Side-chain replacements in a minibinder against a Fur family regulator

The target was a Fur family transcriptional regulator from Cyanobacteriota.

Target sequence: MRLSRQRRYILELLWEDKNHLSAREIYDRLNQQGREIGHTSVYQNLEALSEKGIIECVERSEGRLYGHSNSSHSHVNCIDTQRIIDINVELPEEILAYVEAETGVKVSDYRIEFFGTNA

Starting binder sequence: GERVRIEEILVFLRATVDGEEYTYTLDRRVDDDGETFGWAISNSTPDDPARAIVRIIAKFLEEFLRRRRR

The predicted pose of the binder on its target:
């Protein structure tokens, strides 16, 4: 499985869950979804994502827990070099207002993750 | 320089519709040439609001990508 897809599944899982989860819980849930992600790969992805602040890591006496982070709205993940490039992309308030006017959907929070390779 | 070729974009949304909370995931689909093939919305029912959300947000992000190339 490509690294970007592995991170996609982890990010999607953490975005949908309001609780912080251990690496084992994340692995177990992805396995229940039929995702083909190895145990070591889950740990490596969580370390990379948390080190860069893409996800939140809370350390407890019983181990590390991971959850989504509200501290940043966007990142670029360079998957072949594992670099993360700062990017300040925000959805303008007028775009969100237009979405609400057209659809009735009021967006309260969002995150944008870009994935790419070194050119 | 920052010469990362953007291949995938994931947009996670937390939203309210008629007082009920939903999550949406949008993703950019690309062809073999790296050009946008389309955009999909995951974990939603097929309905008019979802299609409009994708169109509006995708257009903004496609313009952002265009500007980033130069």
């Amino acid at each position: 499985m490509r690294l970007s897809r592995q991170r996609r599944y982890i990010l999607e899982l953490l975005w949908e869950d309001k609780n912080h989860l251990s690496a084992r819980e994340i692995y177990d849930r992805l396995n229940q979804q039929g995702r083909e992600i190895g145990h070591t790969s889950v740990y490596q992805n969580l370390e990379a994502l948390s080190e860069k602040g893409i996800i939140e890591c809370v350390e407890r006496s019983e181990g590390r827990l991971y959850g989504h982070s509200n501290s940043s709205h966007s990142h670029v993940n360079c998957i072949d070099t594992q670099r993360i490039i700062d990017i300040n992309v925000e959805l303008p308030e007028e775009i969100l207002a237009y979405v609400e006017a057209e659809t009735g959907v009021k967006v309260s929070d969002y995150r944008i993750e870009f994935f790419g390779t070194n050119a | 320089g920052e010469r990362v070729r953007i291949e995938e974009i994931l947009v996670f949304l937390r939203a309210t519709v008629d007082g009920e909370e939903y999550t949406y995931t949008l993703d950019r689909r690309v062809d073999d040439d790296g050009e946008t093939f389309g955009w999909a919305i995951s974990n939603s029912t097929p309905d008019d609001p979802a299609r409009a959300i994708v169109r509006i947000i995708a257009k903004f992000l496609e313009e952002f990508l265009r500007r980033r190339r130069r």

All structures and changes in binding described here were predicted by computer, not measured in the laboratory.

The first variant carried the binder replacements Ala15Ile + Phe60Trp. Ala15, in the binder's first strand, lay against target Val107, and Phe60, in its helix, against target Leu91 and Pro92. The predicted effect was neutral, and the starting design was kept. Ile15 also reached target Val105, and Trp60 added target Val89 and Ile95, but this wider hydrophobic contact brought no evident benefit.

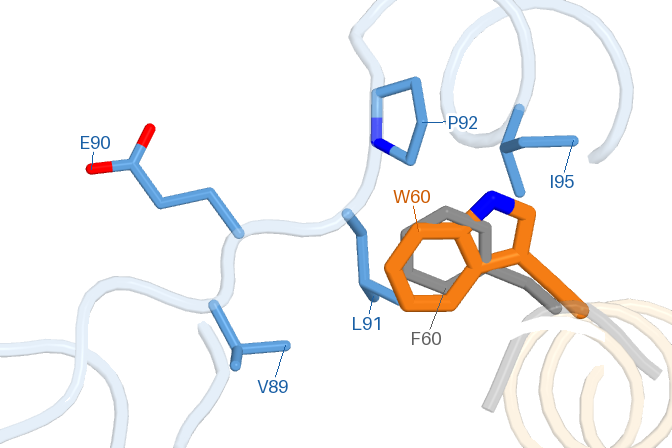
Phe60Trp near target Val89, Leu91, Pro92 and Ile95, with the old side chain gray, the new one orange and target residues blue. Each close-up shows one of several predicted models, with close polar atoms joined by dashes; the text goes by what most predictions agree on, which may be fewer bonds.

Ala15Arg + Leu65Val changed the same alanine beside target Val107, along with a helix leucine that grazed target Phe114. The ranking hardly moved, so neither was retained. Arg15 lay on target Val105, and binder Thr16 lost its backbone hydrogen bond to target Lys106, a loss perhaps offset by binder Ile53 meeting target Thr103.

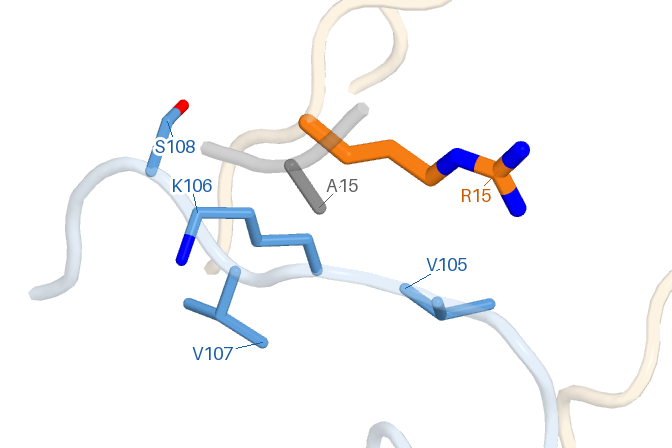
Ala15Arg beside target residues Val105 to Ser108.

In Arg3Tyr + Arg68Glu, the binder's loop residue Arg3 had made a backbone hydrogen bond with target Ala119, while Arg68 in the helix had only brushed target Ile87. Predicted binding stayed level, and the starting design stood. Tyr3 kept the bond, which needed no particular side chain, and Glu68 found no lasting partner.

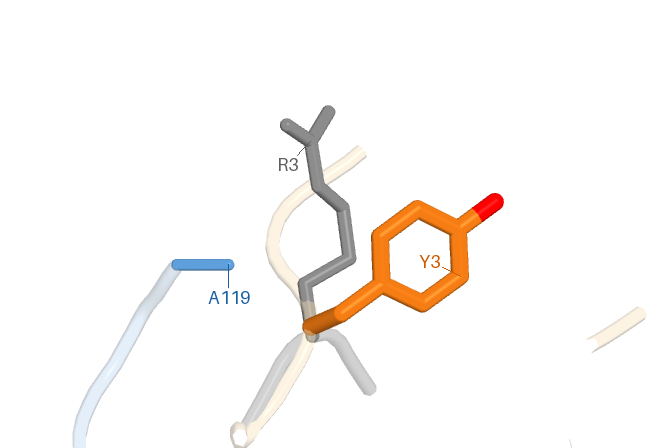
Arg3Tyr next to target Ala119.

Glu8Pro + Leu10Asp altered the middle of the first strand. Glu8 had hydrogen-bonded to target Ser4 and to the backbone of target Phe115; Leu10 had rested on target Arg8 and Phe115 and paired with the backbone of target Glu113. The variant ranked far lower and was discarded. It could not be placed reliably on the target, so no new contacts could be read. Proline lacks an amide hydrogen and aspartate is a poor strand former, so either could have disrupted strand pairing.

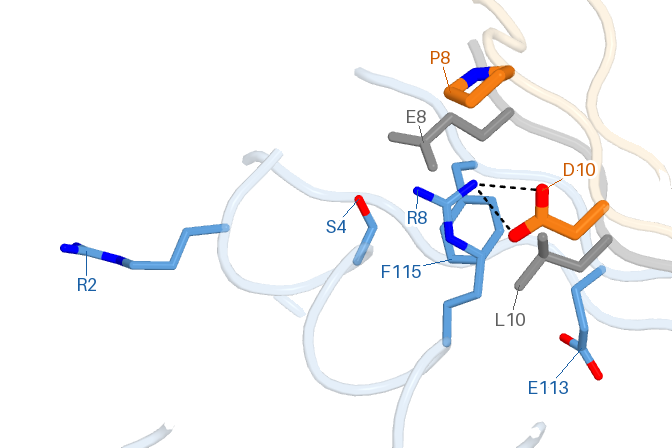
Glu8Pro + Leu10Asp with target Arg2, Ser4, Arg8, Glu113 and Phe115.

Arg5Lys + Phe60Tyr replaced a strand residue paired with the backbone of target Thr117 and the ring lying on target Leu91 and Pro92. The modelled interface neither improved nor deteriorated, and the pair was dropped. Both conservative replacements preserved the existing contacts, with Tyr60 also touching target Ile95.

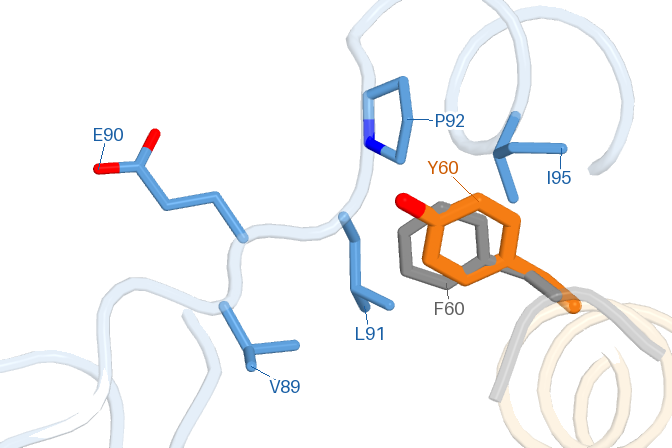
Phe60Tyr near target Leu91, Pro92 and Ile95.

Next came Val11Ile + Tyr24Val. Val11 had leaned on target Ile112, and Tyr24, in the second strand, had skimmed target Trp15 and Val105. The variant ranked alongside the starting design and did not displace it. Ile11 still met target Ile112, while Val24 made no steady contact, suggesting that the tyrosine had contributed little.

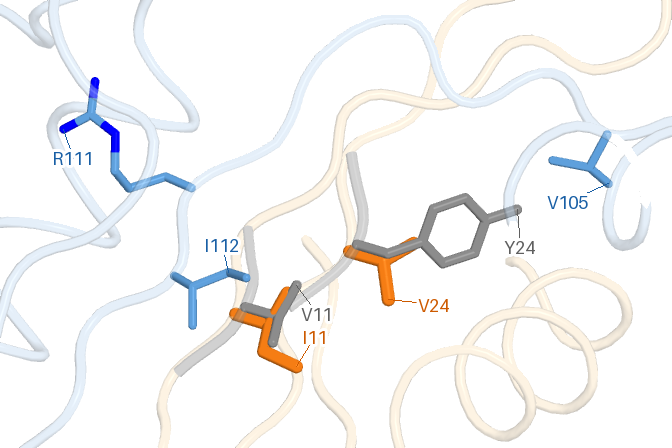
Val11Ile + Tyr24Val with target Val105, Arg111 and Ile112.

Val17Tyr + Asn43Arg + Pro49Val involved a strand valine on target Val105, a loop asparagine hydrogen-bonded to target Glu16, and a helix proline just within reach of target Thr103 and Val105. Predicted binding was essentially unchanged, and none was kept. Tyr17 extended to target Gly104, Arg43 gave up the hydrogen bond, and Val49 remained peripheral, so small gains and losses may have cancelled.

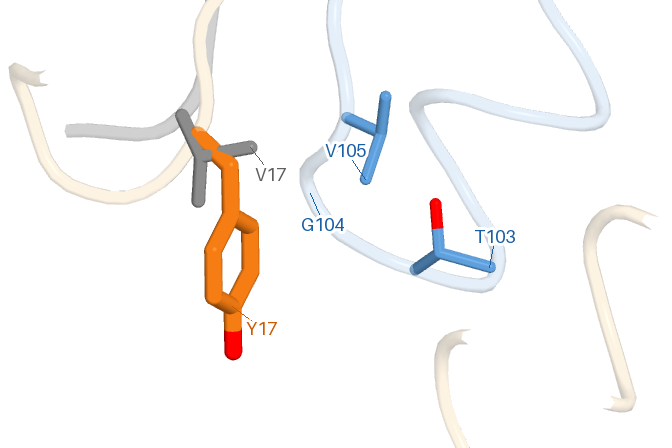
Val17Tyr beside target Thr103, Gly104 and Val105.

In Arg3Lys + Ser42Thr + Leu61Ile, Arg3 had bonded to the backbone of target Ala119. Loop residue Ser42 had faintly touched target Arg8 and Glu12, and helix residue Leu61 had grazed target Val89, Ile112 and Phe114. The predicted effect was neutral, leaving the starting design in place. Lys3 held the backbone bond and Thr42 stayed marginal. Ile61 settled against target Ile112 and Phe114, but binder Phe64 lost the latter, apparently trading one contact for another.

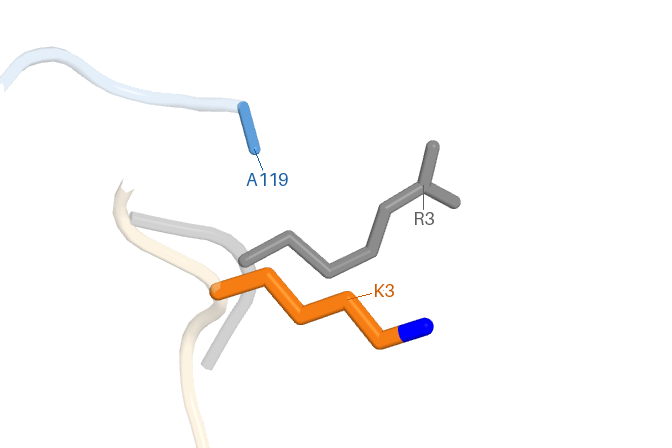
Arg3Lys next to target Ala119.

Asp27Tyr + Arg29Asp changed two second-strand residues facing target Arg8. Asp27 had formed a salt bridge with it, whereas Arg29 had placed a like charge nearby. The modelled interface improved, and this variant became the best design so far. Tyr27 lay against target Arg8, Asp29 formed a salt bridge with target Arg2, and binder Glu8 gained contacts with target Arg2 and Leu3. Exchanging repulsion for attraction at this basic patch probably helped, although neither replacement was tested alone.

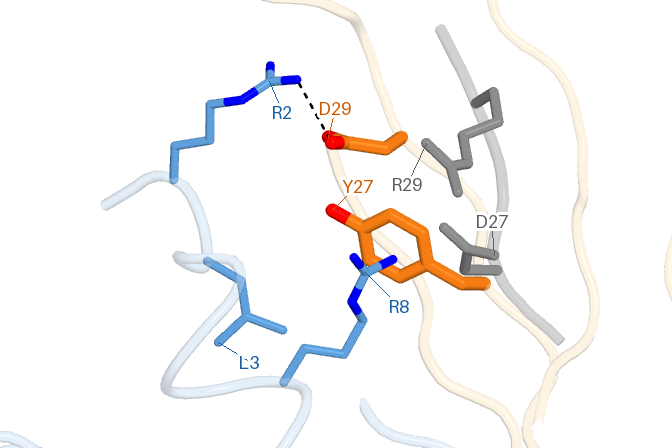
Asp27Tyr + Arg29Asp with target Arg2, Leu3 and Arg8.

Arg3Pro + Leu10Val + Ile41His was built on that design. Arg3 had its backbone bond to target Ala119, Leu10 touched target Leu3, Arg8 and Phe115, and Ile41, in the third strand, had no steady target contact. The variant was a better predicted binder, and all three replacements were carried forward. Pro3 kept the bond and His41 stayed clear of the target. Val10 exchanged target Leu3 for target Glu113, while binder Glu7 and Glu8 both gained salt bridges to target Arg2. A compact, strand-favoring valine may have let this region sit better, but the credit could not be divided.

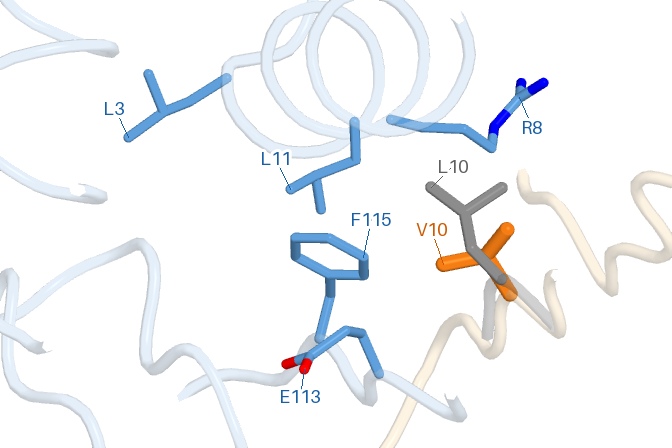
Leu10Val among target Leu3, Arg8, Leu11, Glu113 and Phe115.

Glu8Lys + Val10Met + Leu13Ile followed. Glu8 had engaged target Arg2 and Ser4, Val10 had touched target Arg8, Glu113 and Phe115, and the Leu13 backbone had bonded to target Trp15. The variant ranked lower than the best design so far and was set aside. Lys8 and Met10 reached target Leu3 and Ile13 met target Val107, but neither position 7 nor position 8 still bridged to target Arg2. The charge reversal plausibly cost more than the added packing returned.

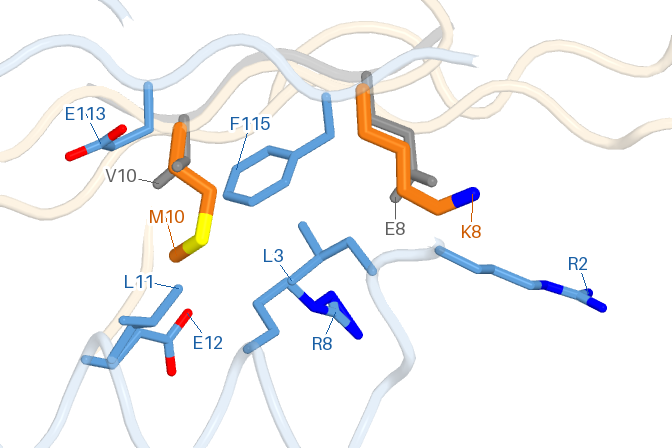
Glu8Lys + Val10Met near target Arg2, Leu3, Arg8, Leu11 and Phe115.

In Glu7Trp + Phe60Val + Leu65Glu, Glu7 had made a salt bridge with target Arg2 and a hydrogen bond with target Thr117. Phe60 had covered target Leu91 and Pro92, and Leu65 by now rested on target Phe114. The combination was predicted to destabilize the complex greatly and was rejected. Trp7 spread over target Arg2, Ile79, Gly116 and Thr117, but the salt bridges from binder positions 7 and 8 disappeared. Val60 touched only target Ile95, and Glu65 disengaged. Lost charge pairing and lost helix packing could both have contributed.

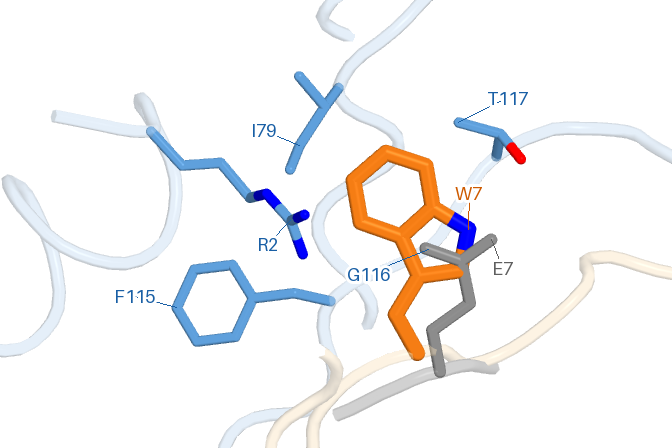
Glu7Trp with target Arg2, Ile79 and Phe115 to Thr117.

Val10Lys + Tyr24Trp + Tyr27Trp replaced Val10 and Tyr27, both lying on target Arg8, and Tyr24 at the edge of target Val105. The predicted effect was negative, so the variant was not kept. Lys10 formed a salt bridge with target Glu12, yet Trp27 made no steady contact and binder Glu8 lost its bonds to target Arg2 and Ser4. A positive charge and a larger ring beside target Arg8 may have unsettled the patch.

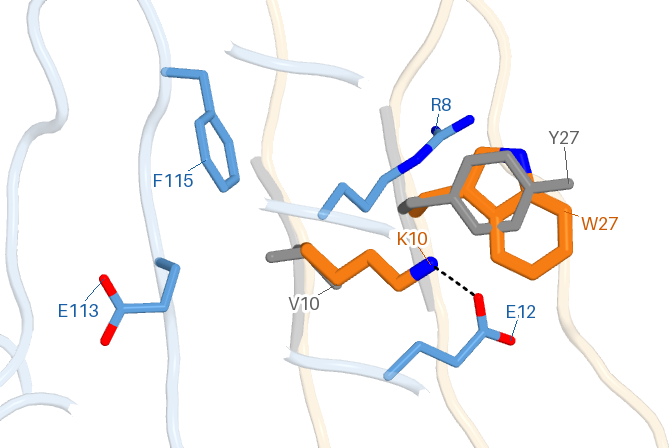
Val10Lys + Tyr27Trp near target Arg8, Glu12, Glu113 and Phe115.

Glu8Phe + Val17Ala + Ala52Gly changed the glutamate bonded to target Arg2 and Ser4, the valine on target Val105, and a helix alanine brushing target Thr103. The modelled interface deteriorated sharply, and the best design so far stood. Phe8 lay against target Leu3, Arg8 and Phe115 but could not supply the glutamate's polar bonds, and binder Glu7 lost its salt bridge too. Ala17 and Gly52 kept their neighbors. The polar losses offered a likely explanation, though glycine might also have weakened the helix.

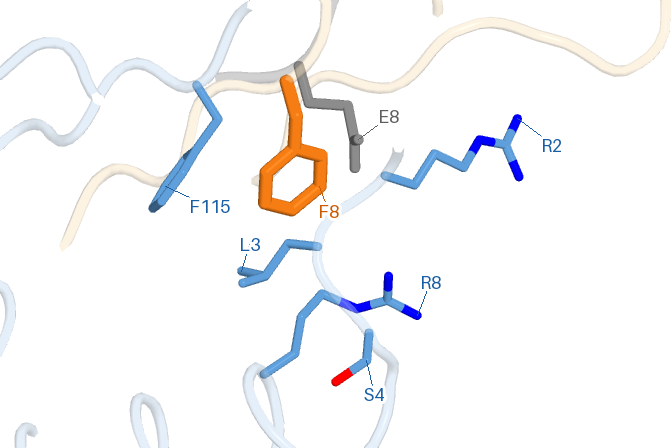
Glu8Phe among target Arg2, Leu3, Ser4, Arg8 and Phe115.

In Ile6Thr + Phe64Leu + Arg68Asp, strand residue Ile6 had sat against target Val76 and Phe114, helix residue Phe64 had covered target Ile87 and Val89, and Arg68 had no lasting contact. This was a much poorer predicted binder and was dropped. Thr6 lost target Val76, Leu64 lost target Ile87, and Asp68 remained free. The smaller side chains at positions 6 and 64 probably left this hydrophobic surface underfilled.

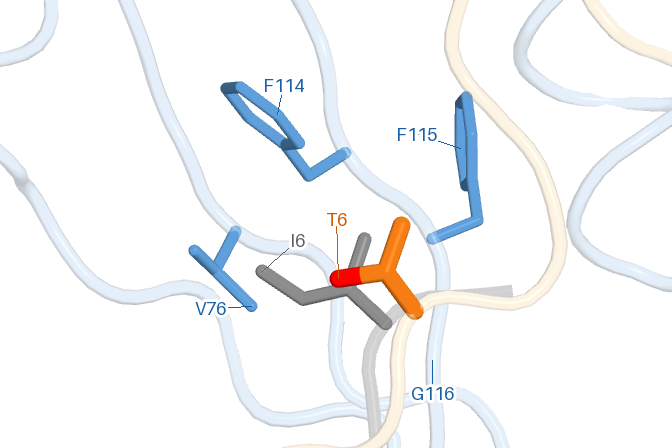
Ile6Thr beside target Val76 and Phe114 to Gly116.

Ile6Ala + Glu8Tyr again altered the isoleucine on target Val76 and Phe114, together with the glutamate at target Arg2 and Ser4. It ranked far lower and was not adopted. Ala6, like threonine, fell short of target Val76. Tyr8 hydrogen-bonded to target Arg2, and binder Asp32 gained a salt bridge to that arginine, but these apparently did not make up for the thinner packing and the bridges lost from positions 7 and 8.

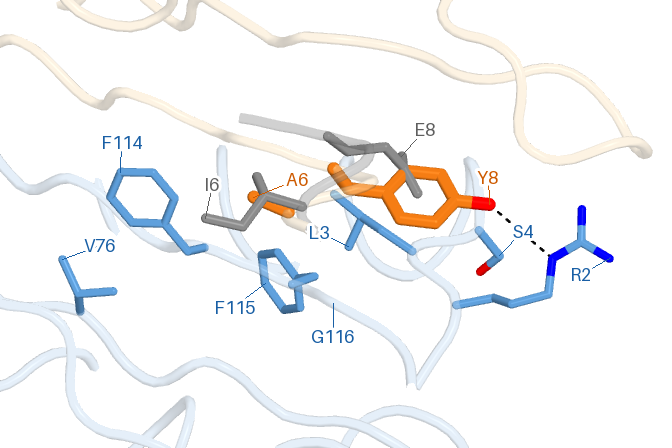
Ile6Ala + Glu8Tyr with target Arg2, Leu3, Ser4, Val76, Phe114 and Phe115.

Glu8Leu + Ser42Thr + Ile53Leu replaced the same partner of target Arg2 and Ser4, a serine grazing target Glu12, and a helix isoleucine on target Val99 and Val105. The predicted effect was negative, and none was retained. Leu8 touched target Leu3 and Phe115, Thr42 stayed peripheral, and Leu53 lost target Val105. Binder Glu7 again lost its salt bridge, consistent with hydrophobic contact at position 8 being a poor substitute for the polar network.

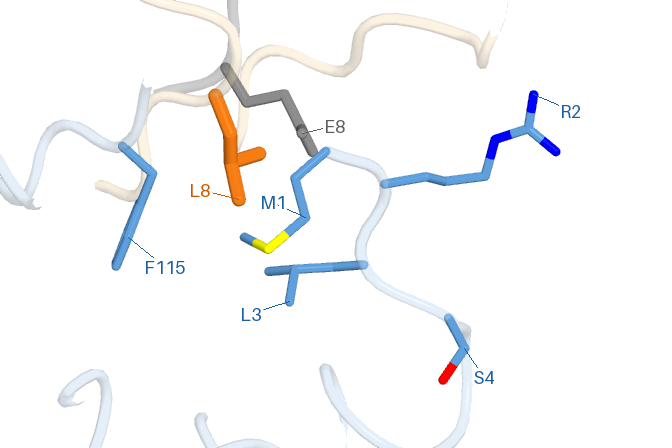
Glu8Leu near target Met1 to Ser4 and Phe115.

In Ala15Asp + Pro49Asn, Ala15 had touched target Val107, and Pro49 had rested on target Thr103 and Val105. The pair was predicted to destabilize the complex and was left out. Asn49 kept the proline's contacts, while Asp15 shifted to target Val105 and binder Thr16 lost its backbone bond to target Lys106. The Ala15Arg variant had shown the same shift without penalty, so these contacts alone did not explain the result; aspartate's low strand propensity or the loss of proline may have mattered.

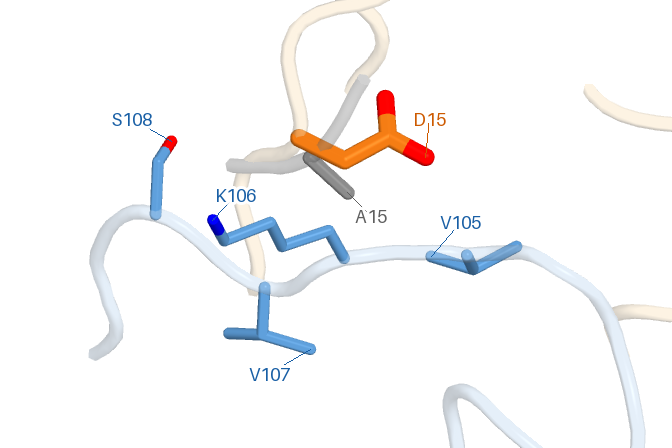
Ala15Asp beside target residues Val105 to Ser108.

The best design overall carried Arg3Pro + Leu10Val + Asp27Tyr + Arg29Asp + Ile41His. It ranked far higher than the starting design, and its interface was modelled with confidence.

Final binder sequence: GEPVRIEEIVVFLRATVDGEEYTYTLYRDVDDDGETFGWAHSNSTPDDPARAIVRIIAKFLEEFLRRRRR

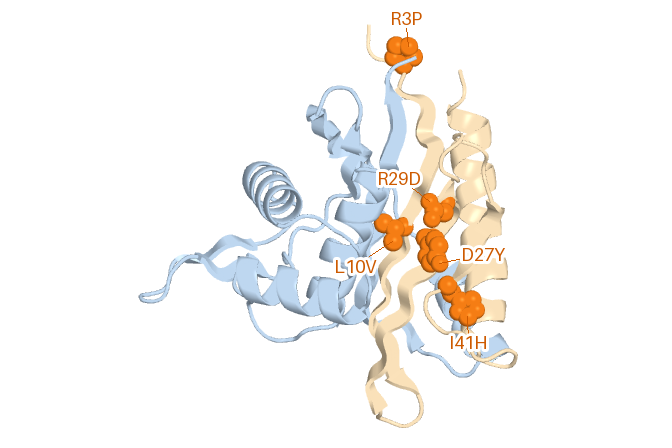
The final complex, with the target pale blue, the binder pale orange and the side chains that differ from the start as orange spheres.

Taken together, the predictions favored a binder whose residues 3 to 16 paired, backbone to backbone, with the target stretch from Lys106 to Ala119. Along that strand they favored glutamates at binder positions 7 and 8, facing target Arg2 and Ser4, and a compact valine at position 10. On the second strand, tyrosine at 27 with aspartate at 29 suited the basic patch, and in the final model binder Asp29 bridged to target Arg5 and Arg8. Substantial hydrophobic side chains at binder positions 6, 60, 64 and 65 covered target Val76, Ile87, Val89, Leu91 and Phe114. Binder Phe12 and Arg14 lay against target Trp15 but were never varied, whereas positions 3 and 5, which bonded through the backbone, tolerated replacement.

The predictions disfavored every variant that removed binder Glu7 or Glu8, even when a larger side chain added packing. They also went against variants that shrank binder Ile6, Phe60 or Phe64, placed a charge at position 10, or put proline or aspartate into the first strand. Because replacements always came in combination, these preferences remained inferences, best supported at positions 6 and 8, where different variants pointed the same way.